# Mutations in a nanobody designed against enoyl-CoA hydratase

Target, enoyl-CoA hydratase from Oikopleura dioica: MNTTTYGAGEVDQALQKISGDEDLTVAAITGTGKYFTSGNDMGDGMKRMMAQNTKTFAALVDTLIDFEKPLAALVNGPAIGIGVTILPHADFVWSSDDATFRTPFTQIGLVPEACSSYLLPQILGSSNANEILLFGTTFTAQELQKLGLVSRIFEKEGFLNASMEALASLSVLPPQSMGLGKSLIKSEKVREILHQNECEVLSTRYTSDEVIEAVMRFNSRK

Starting nanobody, numbered sequentially: QVQLQESGGGLVQAGSSLRLACAATGSTFGILSMGWYRQAPGKQRGMVAIISSDGKTNYADSVKGRFTISRDNAKNTVYLQMNSLKPEDTATYYCHAGYSLTLPSFFLLLVYWGQGTQVTVSS

In silico complex, binder last:
Amino acid sequence: MNTTTYGAGEVDQALQKISGDEDLTVAAITGTGKYFTSGNDMGDGMKRMMAQNTKTFAALVDTLIDFEKPLAALVNGPAIGIGVTILPHADFVWSSDDATFRTPFTQIGLVPEACSSYLLPQILGSSNANEILLFGTTFTAQELQKLGLVSRIFEKEGFLNASMEALASLSVLPPQSMGLGKSLIKSEKVREILHQNECEVLSTRYTSDEVIEAVMRFNSRK
Amino acid sequence: QVQLQESGGGLVQAGSSLRLACAATGSTFGILSMGWYRQAPGKQRGMVAIISSDGKTNYADSVKGRFTISRDNAKNTVYLQMNSLKPEDTATYYCHAGYSLTLPSFFLLLVYWGQGTQVTVSS
């Protein structure tokens, strides 16, 4: 089975390509269907797939750290795994009112990714971060707005049109000031934690009994 | 490399009509929406009219019934027909385009603006 990184590699490549486009004023990422991300991960070749996913997600996060243009995340539906842990790397997060957010890392024998082990406790506080990262608790858009991960909520119906209209009003700002301001806000500690902490721990998980058992459970649920 | 080129602005008397055009070039991305915003001196840029790829339109209350937006998808061009112009319509009018790039599982949405065209309505 050939698996993808939920489109993360393609997002990374597209962001790198448009990064130098002087006329681009704002970019946004949103899901193509019912989900923002589905979190589906197919089991065959799991060790190789997990190693490749880790490299791809790390490359995406490095690209996001360096991305100078305004970037929004428009969460149009359920966000799972990387769909949640990538959100702090956007400049802001807007959500449909029915979106849900979950990171089932422990349930599949893995650990947090995309620097979420550092970023989510800072945004959500320890108790909420541990619930989502360690225990896989599902949060609502309204709960995450109260906690500061989501800044605006839109009605599900017409979400794309309403959010695009709101984005247009933000895109008239001076671009050099925007890029320099983002550079001052972003922390180089994120890159260190990603490459030195999370990736090293994840590399120990691919051969663990817990991951192997999770793969067996996935393959048995036909 | 995306370019939005506006045309059709000018100086007219109140009660007159103008037609603005904006042509989009330089991209293979899908165009989701095109439209017009305007900015008067000392004001923030505000929406005038937007038209989506499926033809749905949205207008600011201040222009409903007077302005009509239309789109020629073959030419990637949006038009704004402005009738019964008032001095309050005096502004720089900016073409706006929202593009999509379809990726596995995601859209990457991209927002571009034109350089603007001046519309001045004298009393």

All structures and effects on binding described here came from computation, and none was measured experimentally.

(1) The CDR3 mutation p.Val111Ile left predicted binding essentially unchanged. Both residues hydrogen-bonded to the backbone of target strand residues Thr25 and Val26. The longer side chain merely exchanged packing on Val26 for packing on the target's Leu167, and the starting design remained the parent sequence.

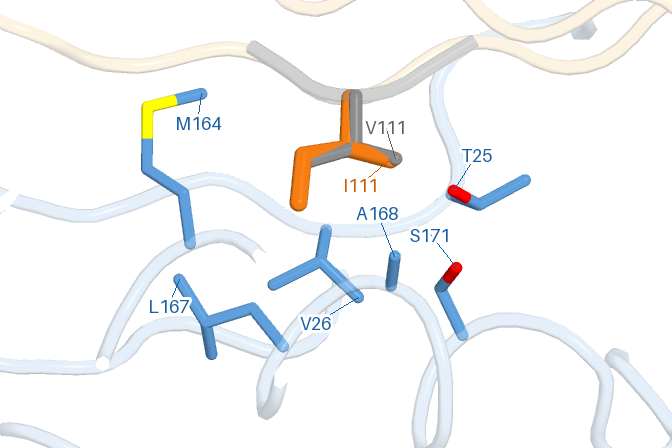
The p.Val111Ile site with target Thr25, Val26 and Leu167 (old side chain gray, new one orange, target residues blue). Each close-up shows one of several predicted models, with close polar atoms joined by dashes; a bond that most other predictions lack is treated as absent in the text.

(2) The candidate carrying p.Phe107Thr in CDR3 ranked better. Phenylalanine had rested against target Thr30 and Thr32. Threonine kept the packing and backbone pairing with Thr30 and added hydrogen bonds to Thr32, suggesting that a small hydroxyl-bearing residue suited this polar spot. It became the parent sequence.

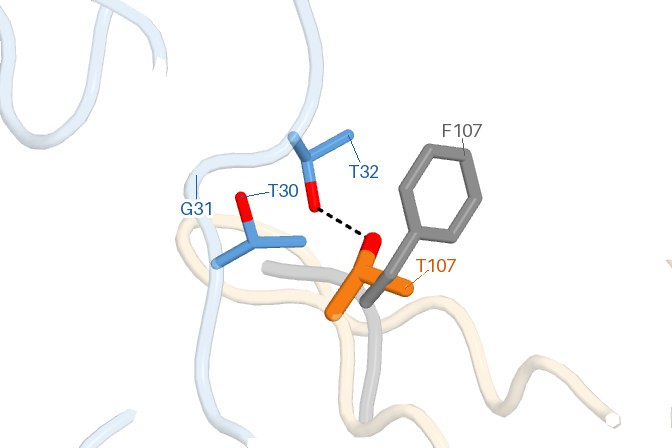
The p.Phe107Thr site with target Thr30, Gly31 and Thr32.

(3) With p.Leu109Pro + p.Leu110Tyr + p.Val111Ile in CDR3, computed binding fell sharply. The complex could not be modelled reliably, so no new contacts could be assigned. Proline lacks an amide hydrogen and may have disrupted the backbone pairing of Leu109 with target Ala28, although tyrosine could also have crowded target Ile18 and Leu24. The set was discarded.

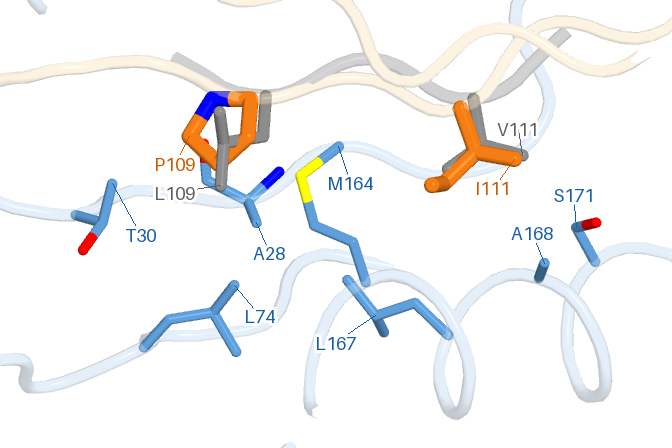
The p.Leu109Pro and p.Val111Ile sites with target Ala28, Thr30, Met164 and Leu167.

(4) The CDR3 combination p.Phe106Trp + p.Leu108Ile + p.Leu109Val was predicted to strengthen binding. Like phenylalanine, Trp106 touched target Val11 and Ile29, but it also reached Ile82 and Ile86 and hydrogen-bonded to the Phe36 backbone. Ile108 lay against target Val11 and Leu15, while Val109 preserved the pairing with target Ala28. The larger indole plausibly filled a hydrophobic pocket better, though its contribution was not isolated. All three mutations were carried forward.

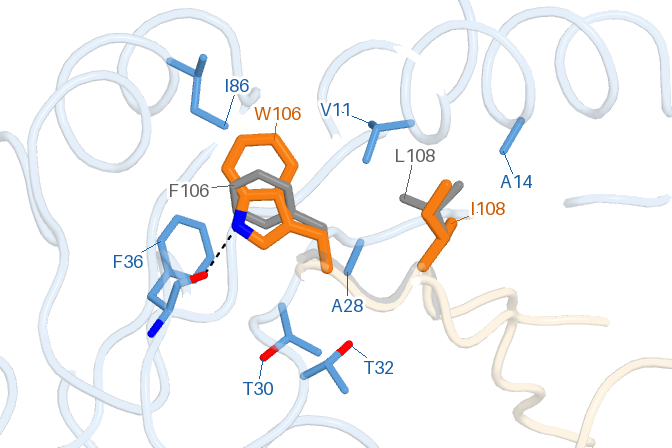
The p.Phe106Trp and p.Leu108Ile sites with target Val11, Ala14, Phe36 and Ile86.

(5) For p.Ser52Ala + p.Trp106Asn + p.Leu110Val, spanning CDR2 and CDR3, the predicted effect was negative. Ala52 and Val110 made much the same contacts as their predecessors. Asn106 gained hydrogen bonds to target Tyr6 and Thr30 but lost Val11, Ile82 and Ile86, and binder Ile108 slipped off target Val11 and Leu15. Polar bonds apparently did not replace nonpolar burial, and the parent sequence was retained.

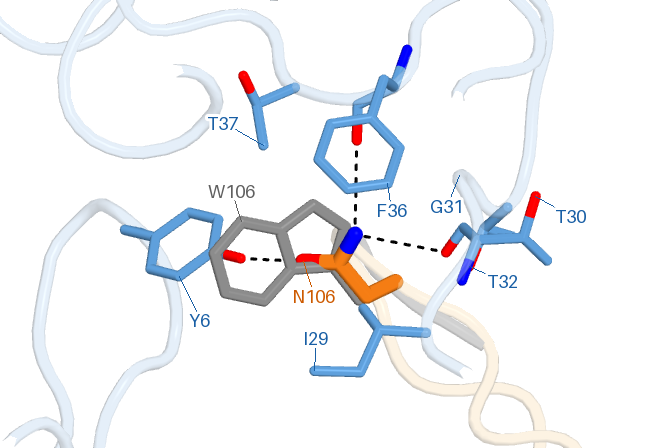
The p.Trp106Asn site with target Tyr6, Ile29, Thr30 and Phe36.

(6) The modelled interaction became weaker with p.Ser33Pro in CDR1. Proline packed against target Met164, which serine had only grazed, but binder Leu32 and Tyr37 lost their respective contacts with target Leu160 and Ala168. The rigid ring may have altered how the nanobody sat along this helix. The mutation was dropped.

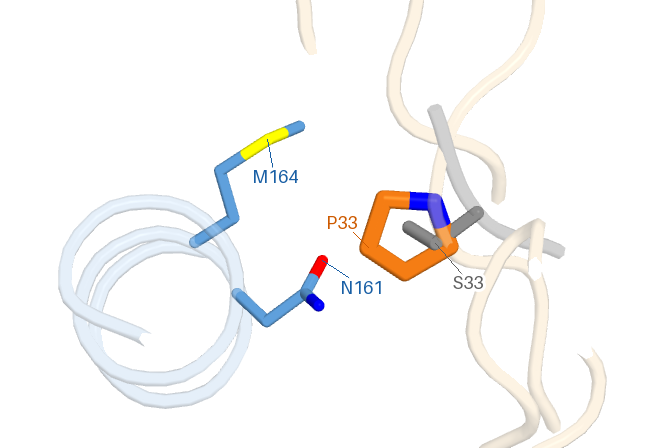
The p.Ser33Pro site with target Asn161 and Met164.

(7) The CDR3 candidate p.Thr107Ser + p.Ile108Val + p.Leu110Ile ranked far worse. Ser107 still hydrogen-bonded to target Thr30 and Thr32 but no longer packed against Thr30, and Val108 only brushed target Val11 and Leu15. Ile110 kept leucine's partners, while neighbouring Val111 lost its hydrogen bonds to target Thr25. Trimming adjacent side chains probably loosened the whole segment, and none of the mutations was kept.

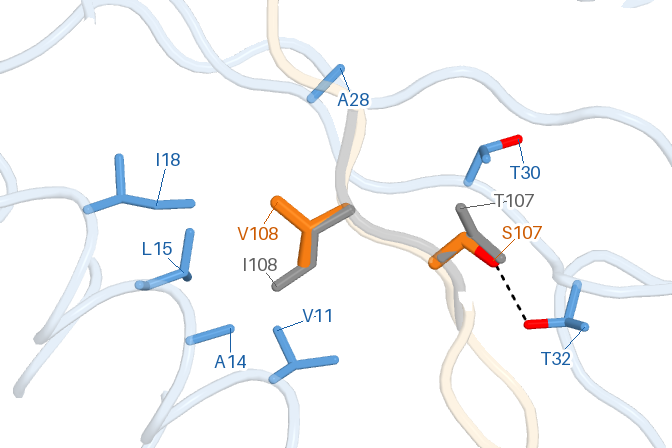
The p.Thr107Ser and p.Ile108Val sites with target Val11, Leu15, Thr30 and Thr32.

(8) Computed binding went down with p.Leu101Ile + p.Leu103Gly + p.Tyr112Leu in CDR3. Position 101 had little contact to lose, whereas Gly103 gave up packing on target Glu10 and Val11. Leu112 still touched target Leu24 but lacked tyrosine's hydrogen bond to Asp21 and its packing on Asp21 and Asp23. Losses at either site could have contributed, and the parent sequence stood.

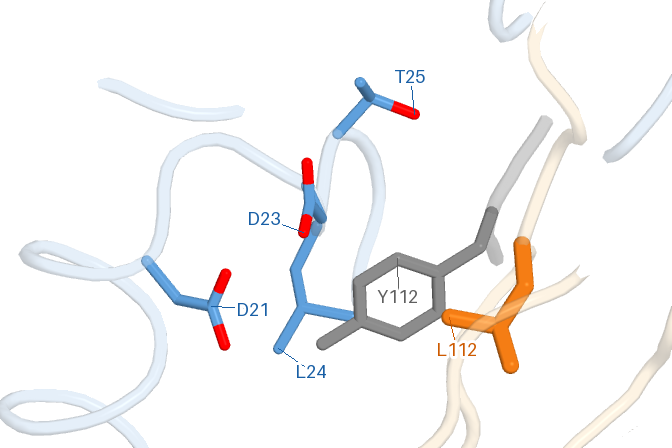
The p.Tyr112Leu site with target Asp21, Asp23 and Leu24.

(9) In CDR2, p.Ser52Arg had a roughly neutral predicted effect. Arginine lay against target Asn161, which serine had scarcely reached, but binder Asn58 lost its hydrogen bond to target Glu165. Gain and loss may have cancelled, and the mutation was not adopted.

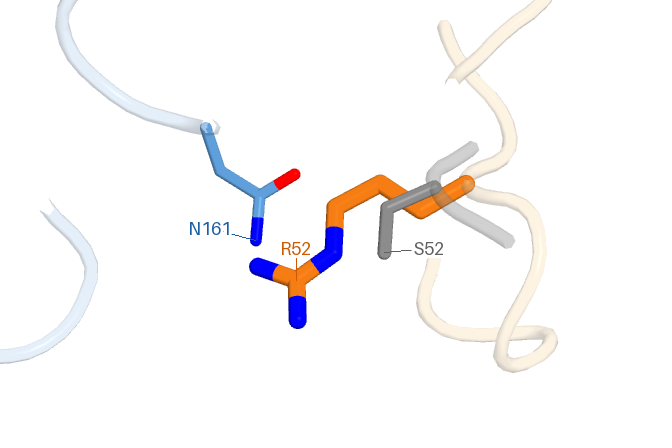
The p.Ser52Arg site with target Asn161.

(10) On its own, p.Trp106Leu in CDR3 was predicted to weaken binding. Leucine contacted target Val11, Ile29 and Phe36, but neither reached Ile82 and Ile86 nor hydrogen-bonded to the Phe36 backbone. Hydrophobicity alone thus seemed insufficient without the indole's size or its NH donor. Trp106 was retained.

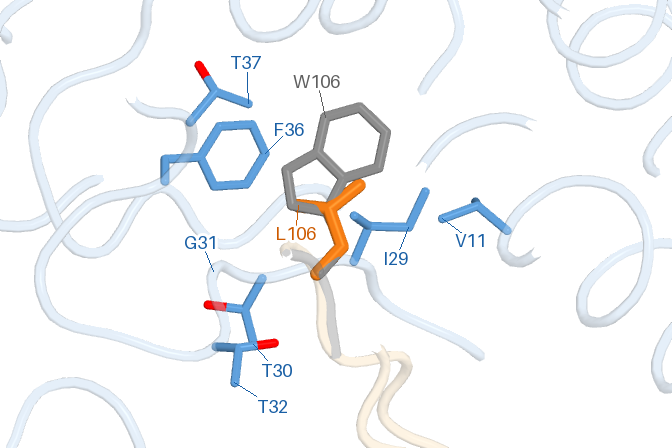
The p.Trp106Leu site with target Val11, Ile29 and Phe36.

(11) Combining p.Asn58Tyr + p.His96Lys + p.Tyr112Asp across CDR2 and CDR3 made the modelled interaction much weaker. Tyr58 lost asparagine's hydrogen bond to target Glu165, while Lys96 stayed against target Ala168. Asp112 hardly engaged the loop that tyrosine had covered, possibly because target Asp21 and Asp23 repelled its negative charge. The candidate was set aside.

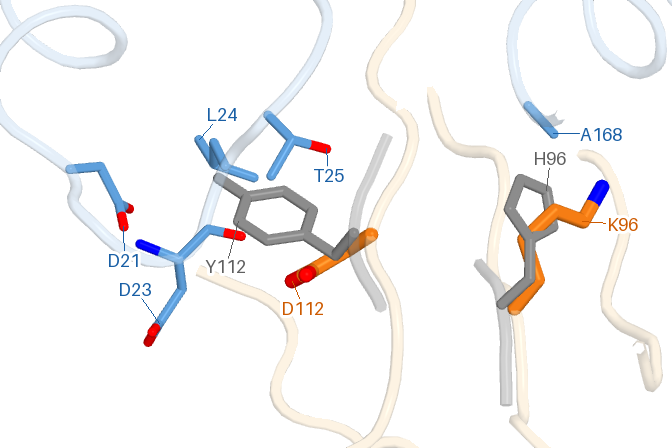
The p.His96Lys and p.Tyr112Asp sites with target Asp21, Asp23, Leu24 and Ala168.

(12) The CDR2 candidate p.Ile50Tyr ranked about level with the parent sequence. Tyrosine kept the packing on target Glu165 and added hydrogen bonds to the backbone of Asn161 and Glu165, while binder Trp106 lost contact with target Ile82. The new bonds may have done little more than replace bonds to water. Ile50 stayed.

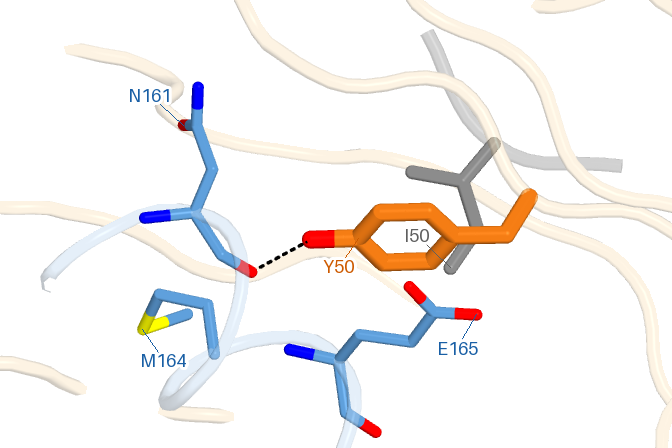
The p.Ile50Tyr site with target Asn161, Met164 and Glu165.

(13) The predicted effect of p.Asn58Gln + p.His96Arg + p.Tyr112Arg, in CDR2 and CDR3, was negative. Arg96 formed a salt bridge with target Glu165, as did Arg112 with target Asp21 and Asp23. However, Gln58 lacked the hydrogen bond to Glu165, and binder Tyr37, Ile108 and Val109 each lost some packing. Charge pairing apparently did not offset these losses, and the parent sequence was kept.

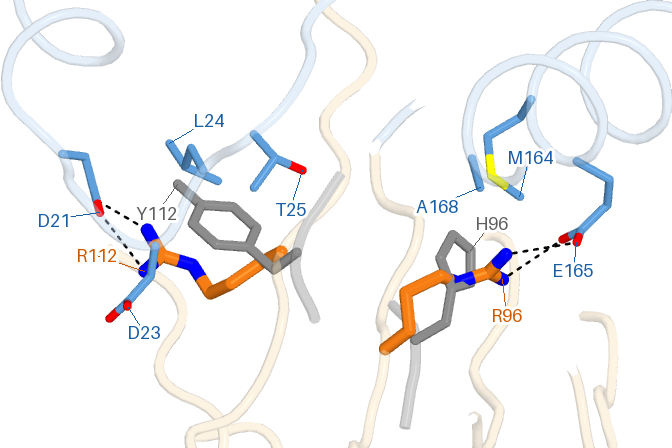
The p.His96Arg and p.Tyr112Arg sites with target Asp21, Asp23, Glu165 and Ala168.

(14) With p.Leu103Met in CDR3, computed binding stayed about the same. Methionine reproduced leucine's packing on target Glu10 and Val11 and its backbone hydrogen bond to Thr32, consistent with their similar size and nonpolar character. Contacts around binder Trp106 shifted without evident benefit, and Leu103 was retained.

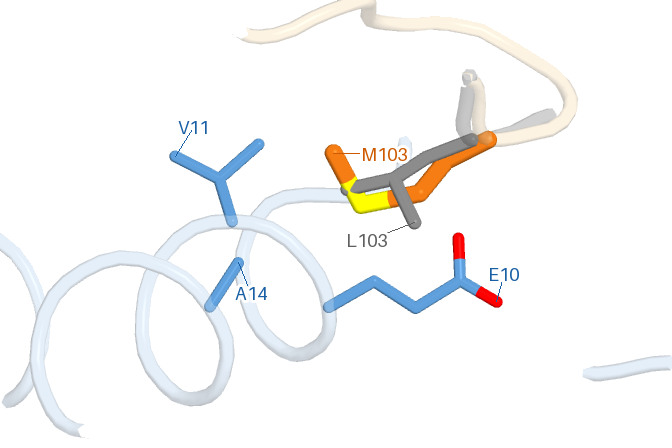
The p.Leu103Met site with target Glu10, Val11 and Ala14.

(15) The CDR2 mutation p.Ser52Phe made the modelled interaction stronger. The ring packed against target Asn161, which serine had only skimmed, and binder Asp54 gained a hydrogen bond to the same residue. Unlike arginine, phenylalanine left the bond between binder Asn58 and target Glu165 intact, which may help explain the difference. The mutation was carried forward.

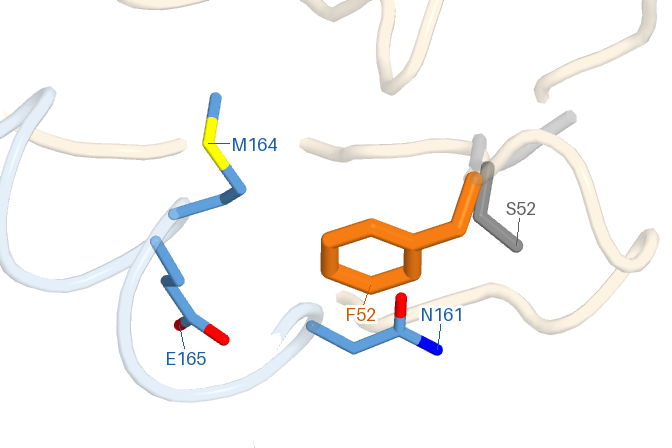
The p.Ser52Phe site with target Asn161, Met164 and Glu165.

The best design overall carried p.Ser52Phe + p.Phe106Trp + p.Phe107Thr + p.Leu108Ile + p.Leu109Val. It ranked far better than the starting nanobody, and its interface was predicted with confidence.

Final sequence: QVQLQESGGGLVQAGSSLRLACAATGSTFGILSMGWYRQAPGKQRGMVAIIFSDGKTNYADSVKGRFTISRDNAKNTVYLQMNSLKPEDTATYYCHAGYSLTLPSWTIVLVYWGQGTQVTVSS

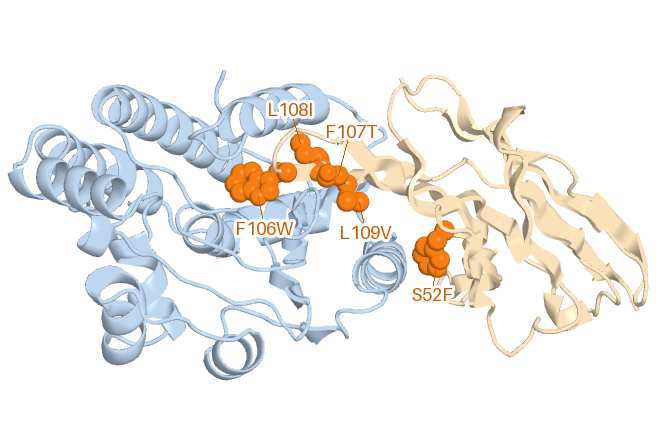
The final complex, with the target pale blue, the nanobody pale orange and side chains that differ from the start as orange spheres.

The predictions favored a CDR3 that ran alongside the target strand from Thr25 to Thr30, pairing backbone to backbone through binder positions 107, 109 and 111. On the binder, they preferred tryptophan at 106 for the hydrophobic pocket, threonine at 107 for combined packing and hydrogen bonding, and aliphatic side chains at 103 and 108 to 111. Tyr112 suited the target's acidic loop, while Phe52, Asp54 and Asn58 engaged the target helix at Asn161 and Glu165. The predictions disfavored proline at 33 and leucine at 106. On the less direct evidence of combined mutations, they also disfavored proline within the paired strand, asparagine at 106, further shortening at 103, 107 or 108, and replacement of Asn58 or Tyr112, particularly with an acidic residue at 112.